User: The target is a HigA family addiction module antitoxin from Coriobacteriaceae.

Target sequence: MSGLSISAQLQRGDSQLAPVTPGEPLVEELLVPMGVSQHRLAQEAGIPERRINRMVLSQCPVTADIDFRLCRFFGLSDGYWLRAQAVYDVDAA

Starting antibody Fv, with heavy (HC) and light (LC) chains each numbered sequentially: VH: QVHLVQSGAEVKKPGASVKVSCKASGYNFTRRALHWVRQAPGQRLEWMGWILPSLGITRYSQKFQDRVTITRDTSASTAYMELSSLRSEDTAVYYCALLNVDEGIPSLDIWGQGTMVTVSS VL: DIVMTQSPDSLAVSLGERATINCKSSQNVDYNNNGNDLLAWYQQKPGQPPKLLFYWASTRYSGVPDRFSGSGSGTDFTLTISSLQAEDVAVYYCHQQDGLLSTFGGGTKVEIK

Modelled complex:
């Protein structure tokens, strides 16, 4: 169970815990605390809801377009989600 | 026990700024959005904005967006609301409140005790 | 912004009688399109912060007495106190939040007749 921010995930380094997908902090550390559903996120960010669902389930990688739209919605620096994906890809290998 | 404690009452002159603090305890500070709501004497509740403490993400009411800044210090589990260019109509009790996320309940279940801010010449 | 309109502004009810408070939103508040209206009710007594009574329009928050009930959907909502007690004298607010922005109704003051 991830309760860690994406920043904390990126700084932990060692994989003593199971790899954390980008979808886990999206849901656990942003959407749930904000009270925003994946449906509402899809509407506001201009991303098909199915695409959000697949990202959360780790069924597709974060793309540059998805990263851009999520970063604009949340007010995060460009590449935030791409970096989270890269950390996950390394840990899962 | 989840608990919010706000800073004490303030008296300010028009044109000044006020910064109210809200110290949280009893839960993971980063897991719940923290809202600010004010109430002028005898008036309705007015929502001002919220902060998501993990990353400092905020949203503001359109009415206040030009004058309000909500921040936090995660190491101190404390949120702040700063209102600038104060006017007499900003005289109010300012509350912090937590969005309940347990079991997906999207409602403000825990409230601070309130901070009276009086703006007078 | 979504407007939340409460009626009446105030109401006086005899002890043991029914109090009915209405709230109308300018837009449908089922923002997630899942049947859960993002509508809450709060009670506020003088000198105290508000207390949550209901969320999702009709779901009772922990510790709220059975005499309170919430109902309605879409844009029209009702808070009912089936048998008013002295400790129920308060101002009652409806509240919507869409995950991004939030609005309170104007409040309904309930007094003993």
């Amino acid at each position: 169970m991830s309760g860690l921010s994406i920043s904390a995930q990126l700084q932990r380094g060692d994989s003593q815990l199971a790899p954390v997908t980008p979808g886990e902090p999206l849901v656990e550390e942003l959407l749930v605390p904000m009270g925003v559903s994946q449906h509402r996120l899809a509407q506001e960010a201009g991303i098909p809801e199915r695409r959000i669902n697949r990202m959360v389930l780790s069924q597709c990688p974060v793309t540059a377009d998805i990263d851009f739209r999520l970063c604009r919605f949340f007010g995060l620096s460009d590449g935030y989600w791409l970096r989270a994906q890269a950390v996950y890809d390394v840990d899962a290998a | 026990q989840v608990h919010l404690v706000q800073s004490g009452a303030e008296v300010k002159k028009p044109g000044a700024s006020v910064k109210v603090s809200c110290k949280a305890s009893g839960y993971n500070f980063t897991r719940r959005a923290l809202h600010w709501v004010r109430q002028a004497p005898g008036q309705r509740l007015e929502w001002m904005g919220w902060i998501l403490p993990s990353l400092g993400i905020t949203r503001y009411s359109q009415k206040f967006q030009d004058r309000v800044t909500i921040t936090r210090d995660t190491s101190a589990s404390t949120a702040y609301m700063e209102l600038s260019s104060l006017r007499s109509e900003d005289t109010a009790v300012y509350y912090c409140a937590l969005l309940n996320v347990d079991e997906g309940i999207p409602s403000l279940d825990i409230w601070g005790q309130g901070t009276m801010v009086t703006v007078s010449s | 912004d979504i407007v939340m309109t409460q009626s009446p502004d105030s109401l006086a009810v005899s002890l043991g009688e029914r109090a009915t408070i209405n709230c109308k939103s300018s837009q449908n508040v089922d923002y997630n399109n899942n049947g859960n209206d993002l509508l809450a009710w709060y009670q506020q007594k003088p000198g105290q912060p508000p207390k949550l009574l209901f969320y999702w329009a009709s779901t009772r928050y922990s510790g709220v007495p059975d005499r309170f009930s919430g109902s309605g959907s879409g844009t029209d909502f009702t808070l009912t106190i089936s048998s008013l007690q002295a400790e129920d004298v308060a101002v009652y607010y409806c509240h919507q939040q869409d995950g991004l922005l939030s609005t309170f109704g104007g409040g309904t003051k309930v007094e003993i007749k």

Advisor: None of these binders has been made or tested, so every structure and outcome is a prediction.

User: HC R59 hydrogen-bonds to the backbone of target F73. Does swapping R to P at position 59 make a worse binder?

Advisor: Yes, predicted binding is far worse, and no reliable pose emerges. Proline cannot donate that bond and may also distort the strand supporting CDR-H2. The starting design remains the current lead.

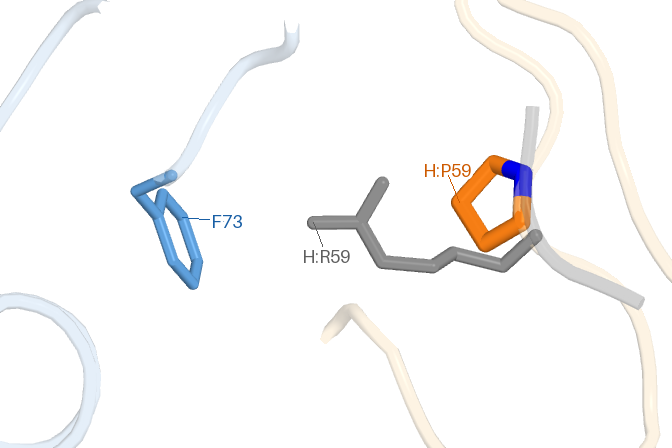
HC R to P at position 59 beside target F73, with the old side chain gray, the new one orange and the target blue. Here and below, any dashes link polar atoms that lie close in one sampled model; only those that persist from model to model count as bonds in the text.

User: The next mutant has HC I to F at position 57 and E to N at 103. I57 rests on target F74, while E103 has no stable contact. What happens to affinity?

Advisor: Predicted affinity rises sharply, making this the current lead. HC F57 reaches target M34, F73 and F74, and HC L55 gains F74, although HC R59 loses its hydrogen bond. HC N103 makes no lasting contact. Fuller hydrophobic packing probably explains the gain, but neither swap is tried alone.

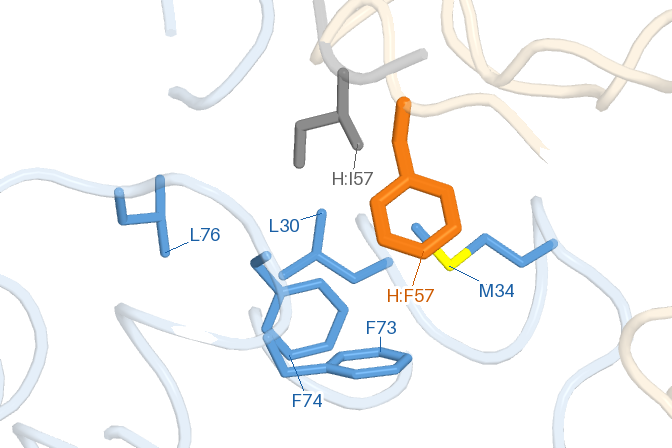
HC I to F at position 57, with target M34, F73 and F74.

User: HC S54 only grazes target E29. What would you anticipate from S to Y at position 54?

Advisor: A decline in predicted binding, so the lead stands. The tyrosine meets target L4 and L30 and hydrogen-bonds to E29, but HC R31 loses its bond to the target's E28 backbone. The ring may crowd its neighbors.

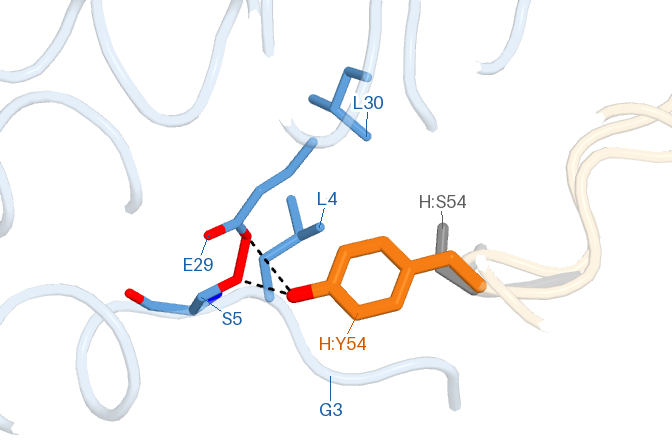
HC S to Y at position 54, with target L4, E29 and L30.

User: With HC R to K at position 31 and L to F at 55, how does the mutant compare? R31 bonds to the target's E28 backbone, and L55 touches L30 and F74.

Advisor: It is predicted to bind worse than the current lead, which stays. HC K31 forms a salt bridge with target E29. HC F55 touches L4, L30 and L76 but not F74, and HC F57 loses F73. The ring may disturb that cluster, though either swap could be responsible.

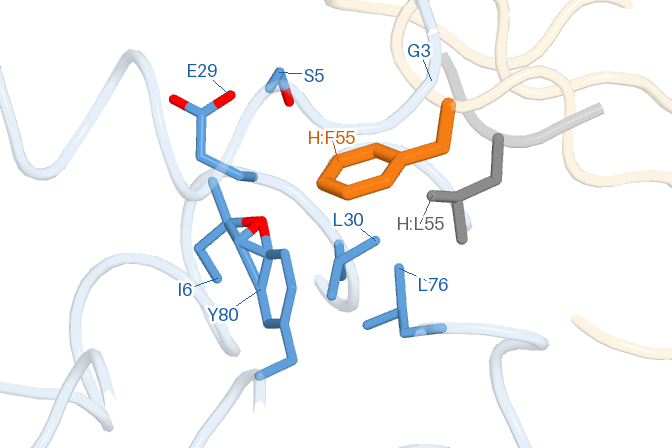
HC L to F at position 55, with target L30, L76 and Y80.

User: Which way does HC L to Y at position 55 move binding, starting from leucine against target L30 and F74?

Advisor: Steeply downward in the prediction, so the leucine stays. Tyrosine keeps only L30, and HC L99 loses target M34. Both aromatics here give up F74, suggesting that a ring fits poorly.

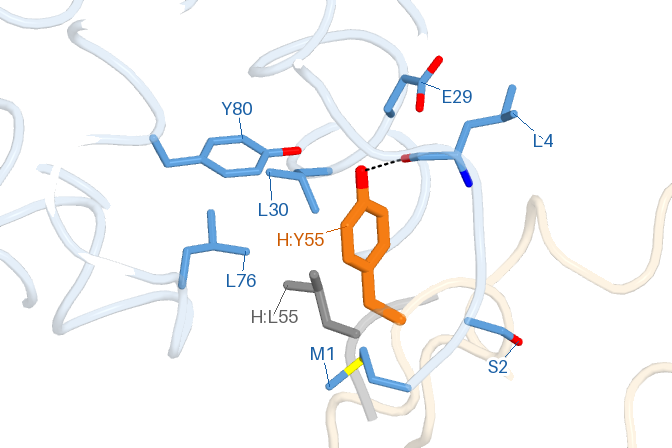
HC L to Y at position 55, with target L30, L76 and Y80.

User: HC S54 brushes target E29, and LC L100 lies against E44. Is binding worse with HC S to N at position 54 and LC L to S at 100?

Advisor: Yes, it is predicted to be much worse, with no dependable pose, and both swaps are dropped. Losing the leucine's nonpolar surface could matter, but their effects cannot be separated.

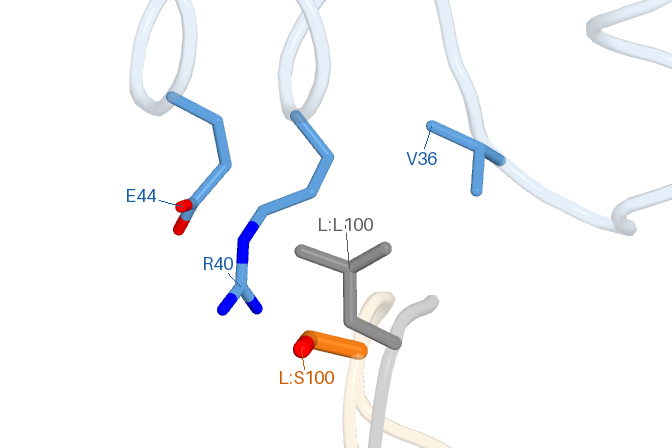
LC L to S at position 100, overlaid on the earlier pose, with target V36, R40 and E44.

User: LC N33 has no consistent target contact. What does N to D at position 33 do to affinity?

Advisor: Computed affinity rises, and this becomes the current lead. The aspartate sits against target S37 and Q38 and bonds to the Q38 backbone. LC Y31 gains H39, while LC N32 loses its bond to S37. A helix begins here, and its exposed backbone amides probably welcome a negative charge.

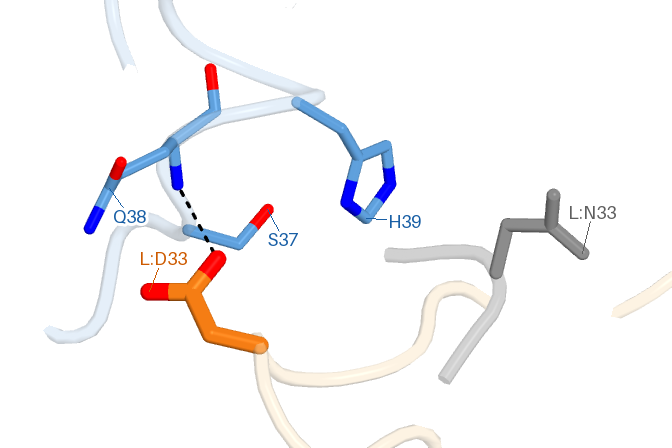
LC N to D at position 33, with the old binder overlaid on the new pose, beside target S37, Q38 and H39.

User: LC G99 skims target M34, G35, V36 and R40. What would you expect from G to A at position 99?

Advisor: Essentially no predicted change, so glycine stays. Alanine only brushes target R40 and E44, apparently adding little useful surface.

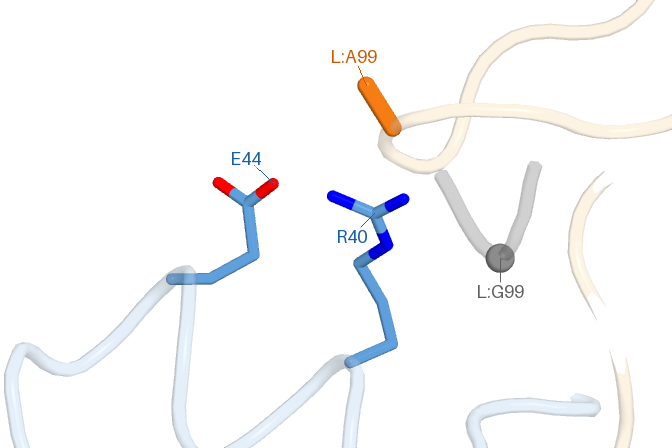
LC G to A at position 99, with the old binder overlaid on the new pose, beside target R40 and E44.

User: How does HC L to V at position 52 with LC D to H at 33 compare? The leucine touches target P33 and M34, and the aspartate holds S37 and Q38.

Advisor: Modelled binding is far weaker than for the current lead, which stays. The pose shifts. Valine still reaches target L30, P33 and M34, but histidine merely grazes Q43. HC L55 loses F74, and LC Y31 loses H39. Giving up the aspartate's anchor plausibly hurts, though valine may contribute.

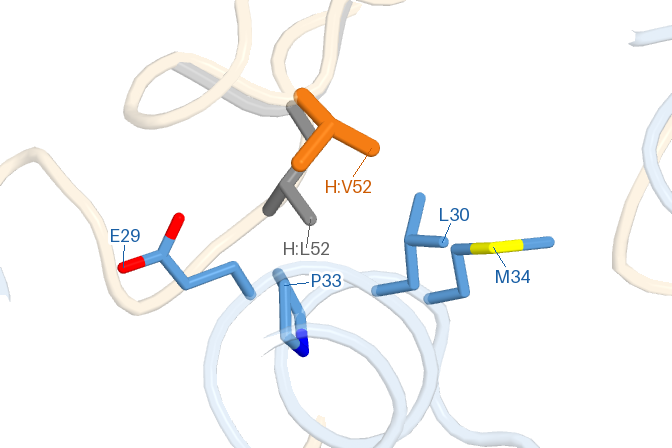
HC L to V at position 52, with the old binder overlaid on the new pose, beside target L30, P33 and M34.

User: HC F57 contacts target M34, F73 and F74, and LC Y31 contacts H39. Where does binding go with HC F to W at position 57 and LC Y to F at 31?

Advisor: Far downward in the model, so neither is kept. LC F31 retains target H39 and adds a backbone hydrogen bond, but tryptophan misses F73 and HC L55 loses F74. LC D33 also nears the like-charged target E49. Tryptophan may be too bulky, though it is not tried alone.

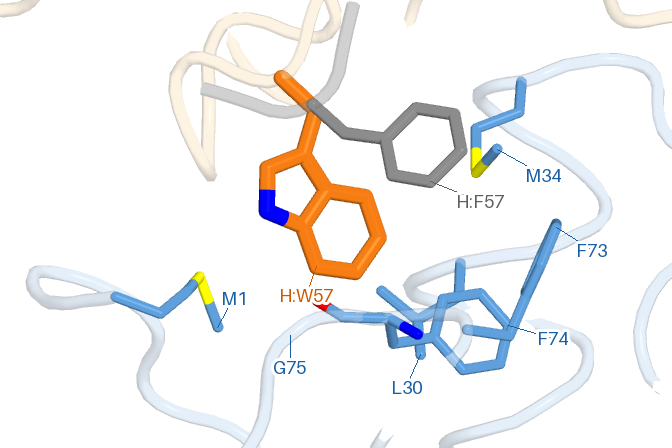
HC F to W at position 57, with target M34, F73 and F74.

User: HC L55 touches target L30 and F74, and LC N32 grazes S37. Do HC L to I at position 55 and LC N to D at 32 make a worse binder?

Advisor: No, it is predicted to bind better and becomes the current lead. Both new residues keep the old contacts, and LC D98 loses its salt bridge with target R40, so the contacts don't explain the gain.

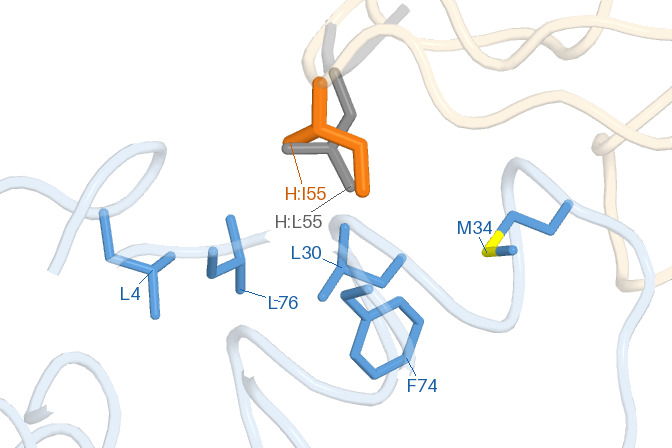
HC L to I at position 55, with target L30, F74 and L76.

User: HC L52 nestles against target L30, P33 and M34. What happens to affinity with L to N at position 52?

Advisor: Predicted affinity falls sharply, so leucine stays. Asparagine keeps only M34, and target R40 trades its salt bridge with LC D30 for one with LC D98. A polar amide likely suits this greasy patch poorly.

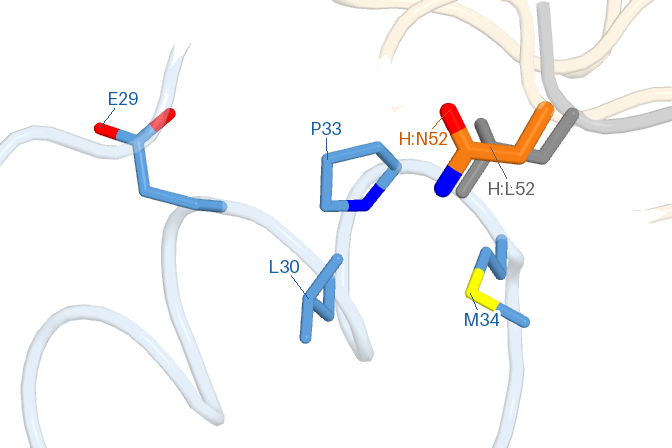
HC L to N at position 52, with target L30, P33 and M34.

User: What do you anticipate from HC F to V at position 57 with LC G to Q at 99? F57 spans target M34, F73 and F74, while G99 skims R40 and E44.

Advisor: A large predicted decline, leaving the lead unchanged. Valine loses F73, probably for lack of reach. Glutamine touches target V36 and R40 and bonds to S37, but LC D33 loses S37 and Q38. Either loss could matter.

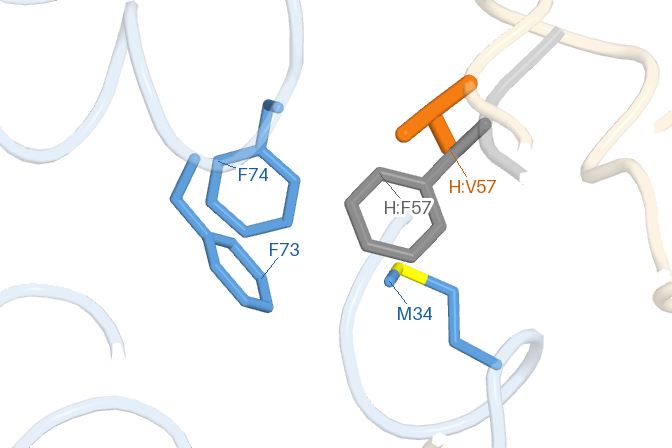
HC F to V at position 57, with target M34, F73 and F74.

User: How does LC G to R at position 99 alone compare, given glycine's faint contact with target R40 and E44?

Advisor: It is predicted to bind comparably, so the current lead stays. The arginine lies near the like-charged R40, but LC D98 regains its bridge to R40 and LC D33 bonds to the target's H39 backbone. These effects may cancel.

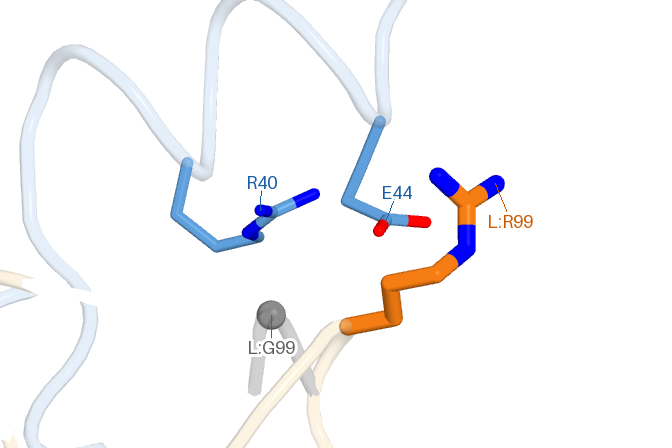
LC G to R at position 99, with target R40 and E44.

User: HC A33 shares a backbone hydrogen bond with target P33, and LC D33 holds S37 and Q38. Which way do HC A to I at position 33 and LC D to Y at 33 move binding?

Advisor: Strongly downward in the prediction, and neither is kept. Isoleucine touches target P33 and M34 without the backbone bond, while HC L52 loses P33 and HC L99 loses M34. Tyrosine finds no stable contact. Crowding and the lost aspartate may both contribute.

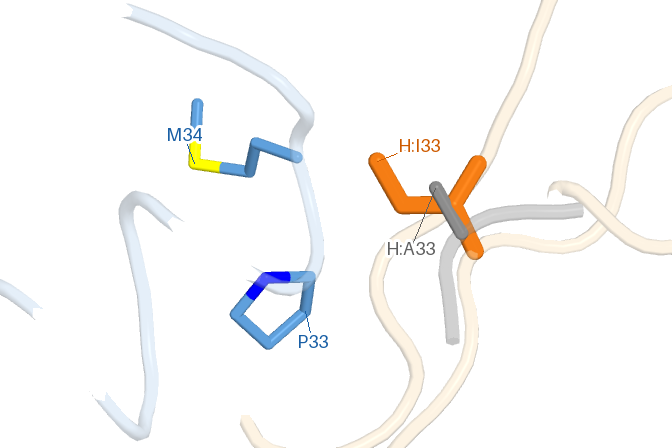
HC A to I at position 33, with target P33 and M34.

User: Which design is best overall?

Advisor: The one with HC L to I at 55, I to F at 57 and E to N at 103, plus LC N to D at 32 and 33. It is predicted to bind far better than the start, with a confidently modelled interface.

Final sequence: VH: QVHLVQSGAEVKKPGASVKVSCKASGYNFTRRALHWVRQAPGQRLEWMGWILPSIGFTRYSQKFQDRVTITRDTSASTAYMELSSLRSEDTAVYYCALLNVDNGIPSLDIWGQGTMVTVSS VL: DIVMTQSPDSLAVSLGERATINCKSSQNVDYDDNGNDLLAWYQQKPGQPPKLLFYWASTRYSGVPDRFSGSGSGTDFTLTISSLQAEDVAVYYCHQQDGLLSTFGGGTKVEIK

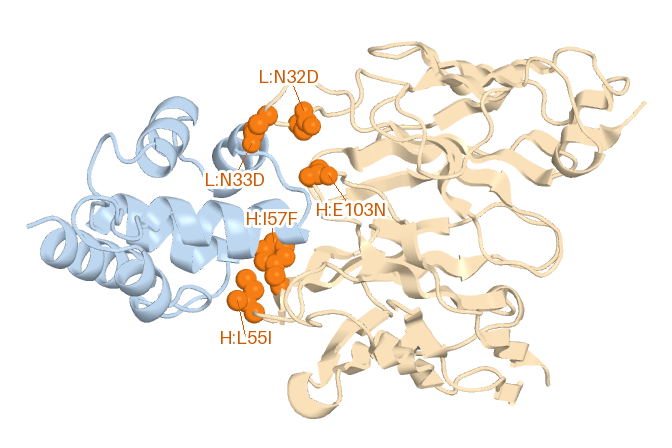
The final complex, with the target pale blue, the binder pale orange and side chains that differ from the start as orange spheres.

User: What does this target want from a binder?

Advisor: The predictions favor close hydrophobic packing over target L30, P33, M34, F73 and F74. That means leucine at HC 52, an aliphatic side chain such as isoleucine at 55 and phenylalanine at 57, supported by HC W50, L99 and V101. Small HC A33 bonds to the target's P33 backbone.

Along target S37 to R40, they favor acidic partners, most clearly LC D33 at Q38, with LC D30 pairing with R40. LC Y31 rests on H39 and LC L100 on V36, E44 and F73, while LC 99 tolerates glycine, alanine or arginine.

They disfavor proline at HC 59, asparagine at HC 52 and tyrosine at HC 54 or 55. Replacing HC F57 or LC D33 also looks risky, although that evidence comes only from paired swaps.